Client: The target is NTF2-related export protein, with this sequence: MSGVCARNTDPGPRADTSPNKILSTEQFIEFYYQQFDTDRKALSALYREQSMLTFESTSALGVDAIVAKLTSLPFEKVKHQVSTLDAQPSMVEGGVVILVTGQLLVDEEQRPMNYTQAFQLARDQASGQYFVFNDVFKLVYG

The starting minibinder is: MSLVEEFFEAVKKGDPSRWVEALYRLAKTKSREELKRIVEEAKKYGGGDQLRQARILVKIQAQ

Consultant: All the structures and binding effects discussed here come from computation rather than measurement.

Client: What does Ile56Pro do? The binder's Ile56, in helix 4, rests against the target's Met113.

Consultant: It is predicted to weaken binding greatly, and the binder's position becomes uncertain. Proline lacks a backbone amide hydrogen, so it probably distorts the helix that supplies most of the contacts.

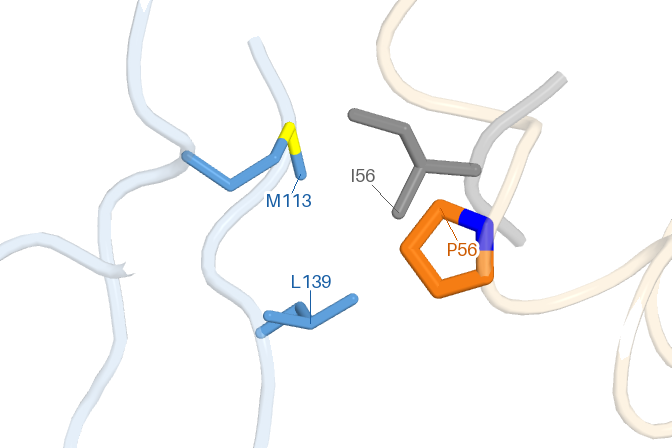
Ile56Pro overlaid on the earlier pose near target Met113 and Leu139, with the old side chain gray, the new one orange and target residues blue. Each close-up shows one of several predicted models, with close polar atoms joined by dashes; the text follows the consensus of the predictions, so the two can differ.

Client: And Gln53Arg/Ile60Phe, on the same helix? Gln53 touches the target's Met113 and Tyr141 and hydrogen-bonds to its Gly142 backbone. Ile60 sits among target Phe55, Glu56, Phe75 and Leu139.

Consultant: The pair is computed to be highly unfavorable, with no dependable binding arrangement. Both replacements are larger and may crowd the interface, but their effects cannot be separated.

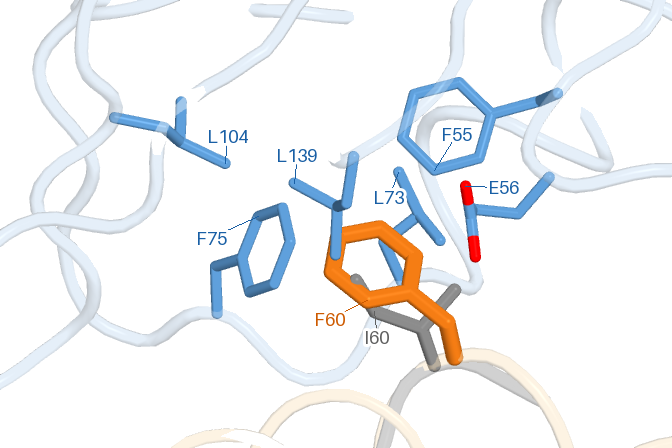
Ile60Phe overlaid on the earlier pose, with target Phe55, Leu73, Phe75 and Leu139.

Client: What about Ile56Asn/Leu57Trp? These binder neighbors lie against the target's Met113 and Tyr141, respectively.

Consultant: This candidate is predicted to bind more weakly, and its contacts cannot be assigned reliably. Asparagine puts a polar group against a greasy methionine, while tryptophan needs much more room than leucine. Either could be responsible.

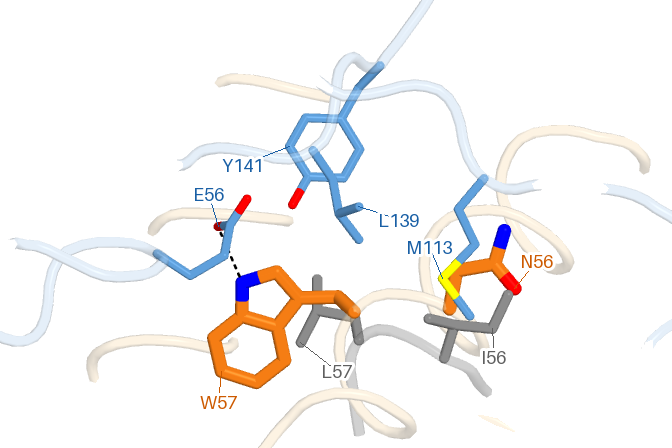
Ile56Asn/Leu57Trp beside target Glu56, Met113, Leu139 and Tyr141.

Client: How does Gln53Thr/Gln61Glu fare? Both glutamines hydrogen-bond to the target's backbone, Gln53 at Gly142 and Gln61 at Glu56.

Consultant: The combination is predicted to be deleterious and leaves the docking unresolved. Threonine is short and poorly suited to helices, and glutamate cannot donate a hydrogen bond as glutamine does. This candidate cannot tell us which matters.

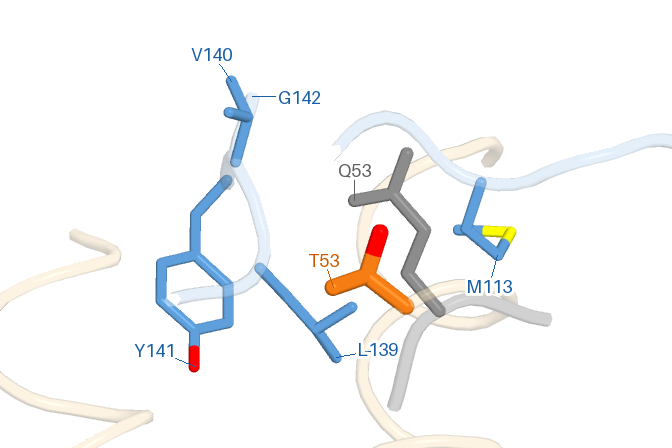
Gln53Thr near target Met113, Tyr141 and Gly142.

Client: Suppose the only mutation is Gln61Gly, removing the side chain that reaches the target's Glu56 backbone.

Consultant: That is predicted to weaken binding, and no trustworthy complex emerges. Glycine cannot make that side-chain hydrogen bond, and its flexibility may loosen the end of helix 4.

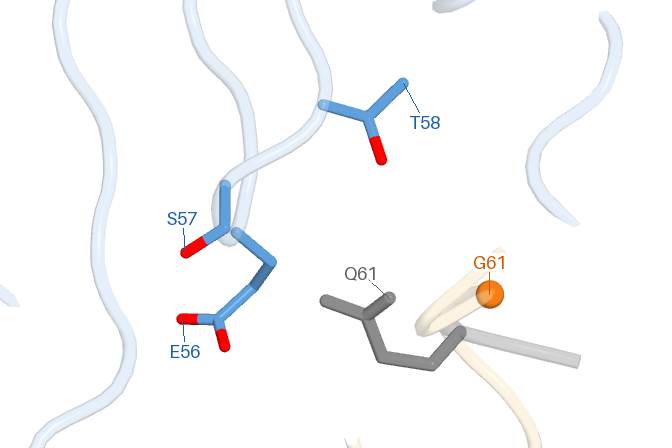
Gln61Gly beside target Glu56, Ser57 and Thr58.

Client: What happens with Asp49Tyr? The binder's Asp49, early in helix 4, forms a salt bridge with the target's Arg111.

Consultant: Binding is predicted to be far weaker, with the binder's placement in doubt. A bulky, neutral ring cannot complement arginine's positive charge as a carboxylate does, which suggests that this pairing helps anchor the helix.

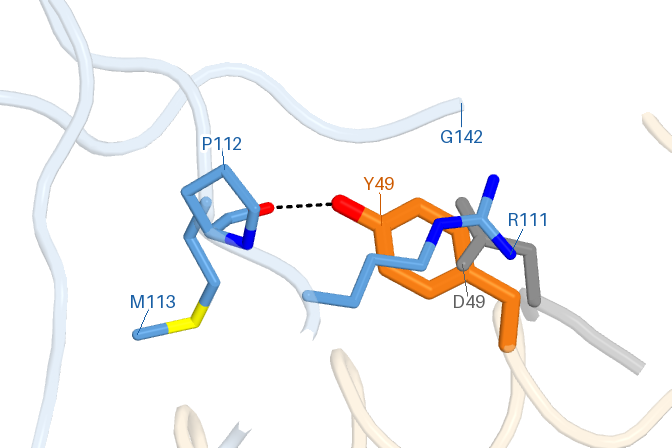
Asp49Tyr near target Arg111, Pro112 and Met113.

Client: Consider Arg52Trp/Gln53Leu. The binder's Arg52 hydrogen-bonds to the backbone of target Arg111 and Pro112, while lying close to Arg111's like charge. Gln53 has its contacts with target Met113, Tyr141 and Gly142.

Consultant: These mutations are predicted to be strongly deleterious together, and the model settles on no clear fit. Lost hydrogen bonds or tryptophan's bulk might outweigh any relief from charge repulsion, though neither mutation can be singled out.

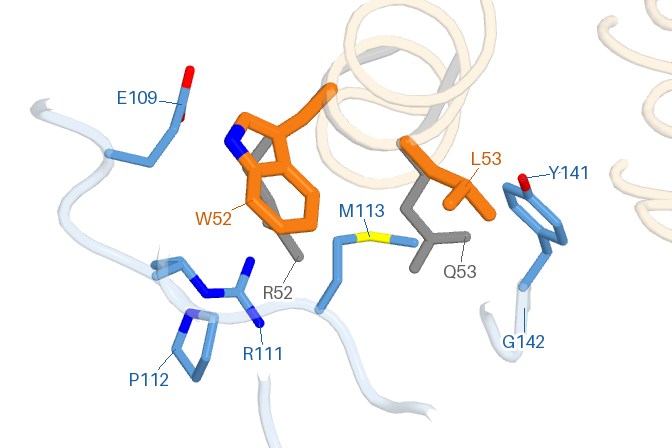
Arg52Trp/Gln53Leu overlaid on the earlier pose, with target Arg111, Pro112, Met113 and Tyr141.

Client: And Val11Phe/Gln61Glu? The binder's Val11, in helix 1, has no consistent contact with the target, and Gln61 bonds to the target's Glu56 backbone.

Consultant: This candidate is predicted to bind more tightly and becomes the best design so far. Phe11 also makes no lasting target contact. Glu61 lies against the target's Ser57, hydrogen-bonding to its side chain and backbone. Binder Tyr24 gains packing with target Glu56 and Ser57, and binder Leu57 with Glu56, while binder Pro16 leaves target Gly142.

A carboxylate is a good acceptor for serine's hydroxyl and backbone amide, so that loop may be held better. Still, Gln61Glu was also in the unfavorable pair with Gln53Thr, and Phe11 could act indirectly, so the credit belongs to the combination.

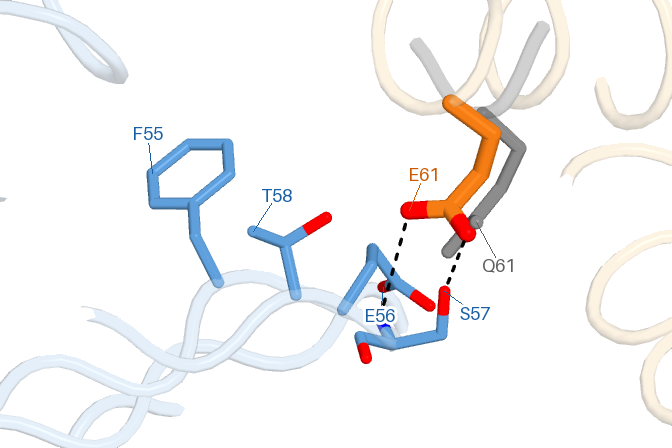
Gln61Glu beside target Phe55, Glu56, Ser57 and Thr58.

Client: With both mutations carried forward, what does Lys59Glu do? The binder's Lys59, in helix 4, makes a salt bridge with the target's Asp107.

Consultant: The charge reversal is computed to be very unfavorable, and no convincing bound structure remains. It probably turns an attraction into repulsion between two carboxylates.

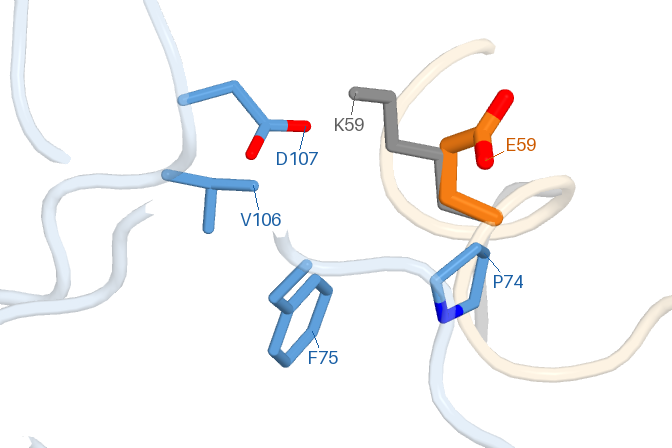
Lys59Glu overlaid on the earlier pose, with target Pro74, Phe75, Val106 and Asp107.

Client: How about Gln53Phe alone? The binder's glutamine still touches target Met113 and Tyr141 and bonds to the Gly142 backbone.

Consultant: It is predicted to weaken binding sharply, leaving the binder's orientation unclear. Although methionine and tyrosine often welcome aromatic neighbors, a rigid ring may not fit where the flexible glutamine does.

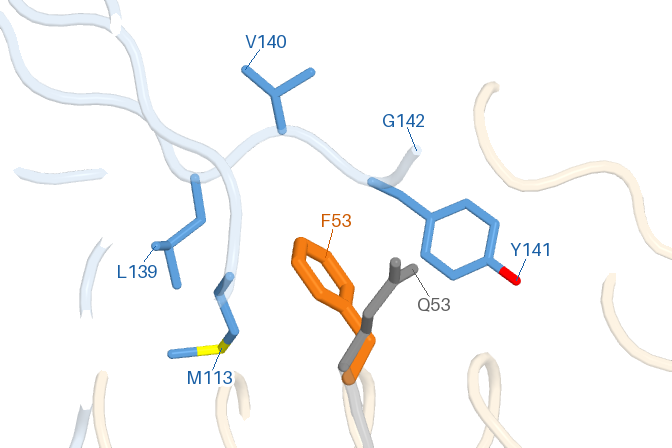
Gln53Phe among target Met113, Leu139, Tyr141 and Gly142.

Client: What of Tyr24Gln, in helix 2? The binder's tyrosine hydrogen-bonds to target Glu56 and Lys138 and leans on Glu56 and Ser57.

Consultant: It is predicted to be roughly neutral, so the best design so far keeps Tyr24. Gln24 retains the bond to Glu56 and the contact with Ser57 but loses Lys138. Elsewhere, binder Arg32 reaches target Pro74, and binder Glu61 comes near the like charge of target Glu56. Another polar side chain can apparently do enough of tyrosine's job.

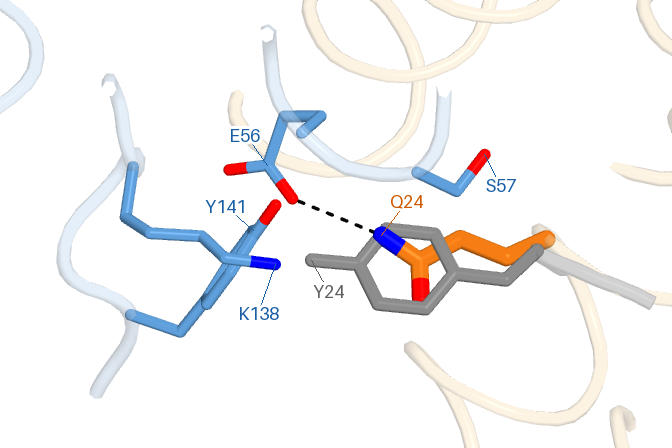
Tyr24Gln with target Glu56, Ser57, Lys138 and Tyr141.

Client: What is the outlook for Ile56Trp, which enlarges the binder residue resting on the target's Met113?

Consultant: This candidate is predicted to bind much more weakly. Trp56 touches more of the target, reaching Leu104, Val106 and Leu139 as well as Met113. However, binder Lys59 switches its salt bridge from target Asp107 to Glu109, and binder Ile60 loses its contact with target Glu56 and its backbone hydrogen bond to Lys69. The large ring seems to push helix 4 out of position, so extra contacts at one residue need not mean a better interface.

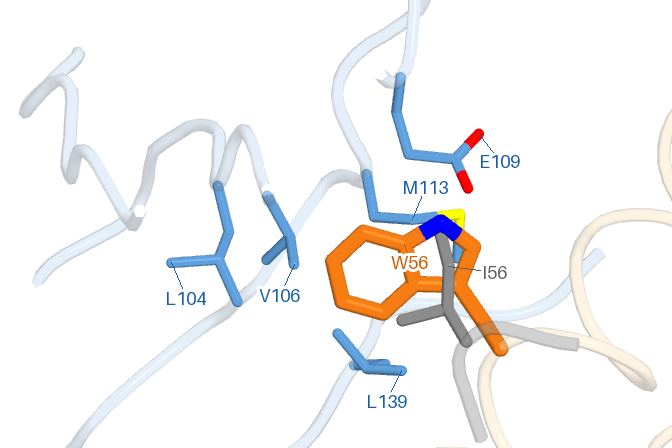
Ile56Trp among target Leu104, Val106, Met113 and Leu139.

Client: And Arg52Met? The binder's Arg52 now lies against target Glu109 and Arg111, still bonding to the Arg111 and Pro112 backbone with a like charge close by.

Consultant: The mutation is predicted to strengthen binding, giving a new best design so far. Met52 gives up those hydrogen bonds and nestles against target Glu109 and Met113. The binder also gains contacts from Pro16 to target Tyr141, Arg32 to Pro74, and Ile56 to Val106.

Removing a positive charge beside the target's Arg111 probably helps, as does nonpolar contact with Met113. Tryptophan also removed that charge, but it is much bulkier and came with Gln53Leu. The arginine's hydrogen bonds appear dispensable, so their loss is an unlikely explanation for that earlier result.

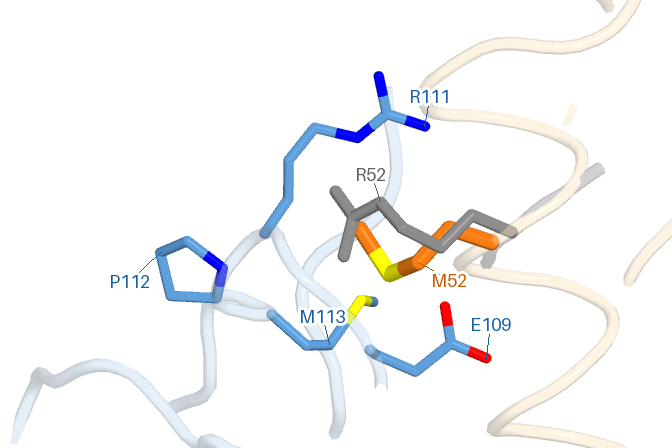
Arg52Met beside target Glu109, Arg111, Pro112 and Met113.

Client: With Met52 kept, how does Gln53Arg/Ile60Phe fare? Gln53's contacts are unchanged. Ile60 touches target Phe55, Glu56, Leu73, Phe75 and Leu139, and its backbone hydrogen-bonds to Lys69.

Consultant: Again the pair is predicted to be severely deleterious, with no reliable placement on the target. Phenylalanine may overfill the hydrophobic pocket, or arginine may fit badly at 53. The mutations gained in between do not rescue it.

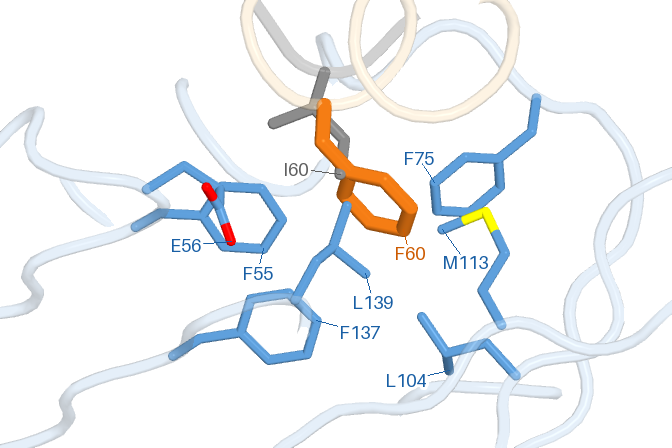
Ile60Phe among target Phe55, Phe75, Leu104 and Leu139.

Client: What if Gln53Ala trims the binder side chain that touches target Met113 and Tyr141 and bonds to Gly142?

Consultant: Predicted binding is about the same, and Gln53 stays. Ala53 still touches Met113 and Tyr141 without the hydrogen bond. Binder Met52 picks up target Pro112 and binder Ile56 picks up Leu139, while binder Lys59 loses Val106. The bond to Gly142 therefore looks optional, perhaps because alanine preserves the packing and favors a helix.

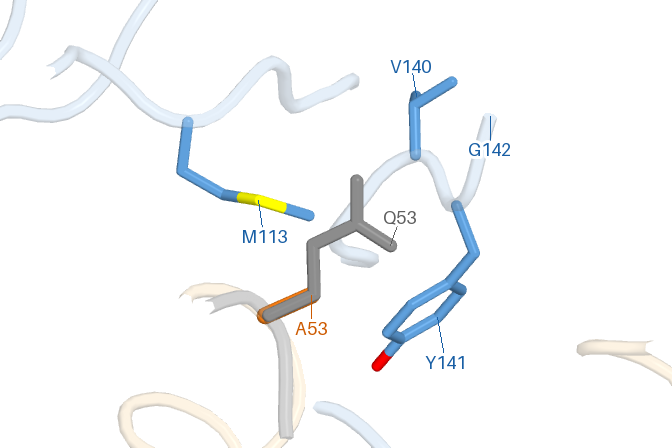
Gln53Ala near target Met113, Val140, Tyr141 and Gly142.

Client: And Gln53Ser, replacing that same glutamine beside target Met113, Tyr141 and Gly142?

Consultant: Serine is computed to be markedly unfavorable. It touches Met113 and Tyr141 just as alanine does, so the contacts do not explain the difference. Possibly its hydroxyl is buried without a partner, or its weaker helix preference matters.

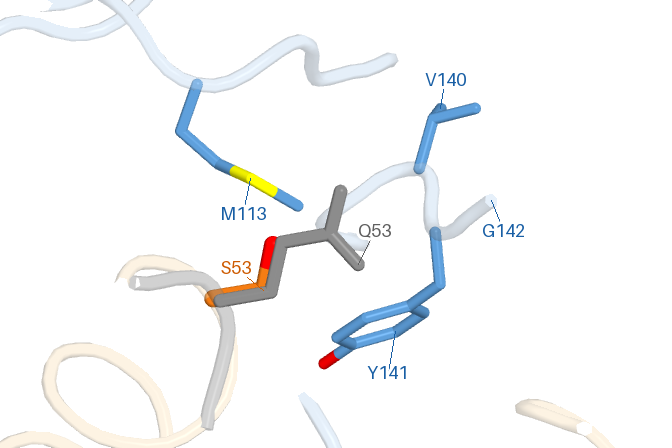
Gln53Ser near target Met113, Val140, Tyr141 and Gly142.

Client: Which design is best overall?

Consultant: The one carrying Val11Phe/Arg52Met/Gln61Glu. It is predicted to bind far more tightly than the starting design, and its interface is modelled with confidence. Its sequence is: MSLVEEFFEAFKKGDPSRWVEALYRLAKTKSREELKRIVEEAKKYGGGDQLMQARILVKIEAQ

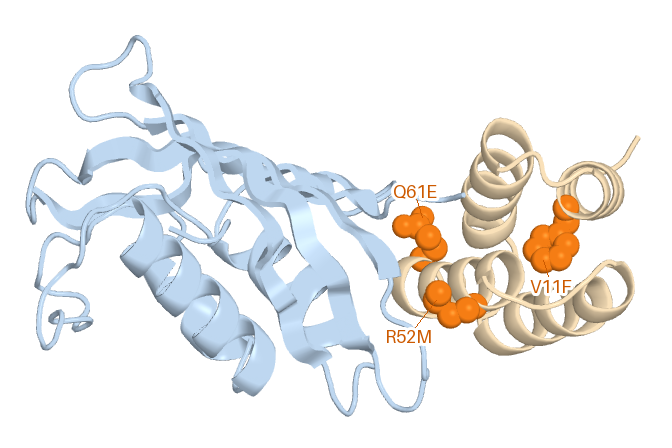
The whole final complex, with the target pale blue, the binder pale orange and the side chains that differ from the start as orange spheres.

Client: So what does this target want from a binder?

Consultant: The predictions favor an intact helix 4 with moderately sized nonpolar side chains. Binder Met52 and Ile56 cover the target's Met113, while Ile60 fills the pocket of target Phe55, Leu73, Phe75 and Leu139. Binder Leu57 joins Pro16, Trp19 and Val20 around the target's Tyr141, although those last three were never varied.

Around this core, the predictions favor complementary charges: an acid at binder position 49 for target Arg111, a base at 59 for target Asp107, and uncharged methionine over arginine at 52. Glutamate at 61 suits the target's Ser57, with the caveat that its predicted benefit came together with Phe11. Position 24 accepts tyrosine or glutamine, and position 53 glutamine or alanine.

They disfavor proline or tryptophan at 56, phenylalanine or serine at 53, glycine at 61, and replacements that break either salt bridge. Extra bulk at 52, 57 and 60 is also suspect, though it appeared only in paired mutations.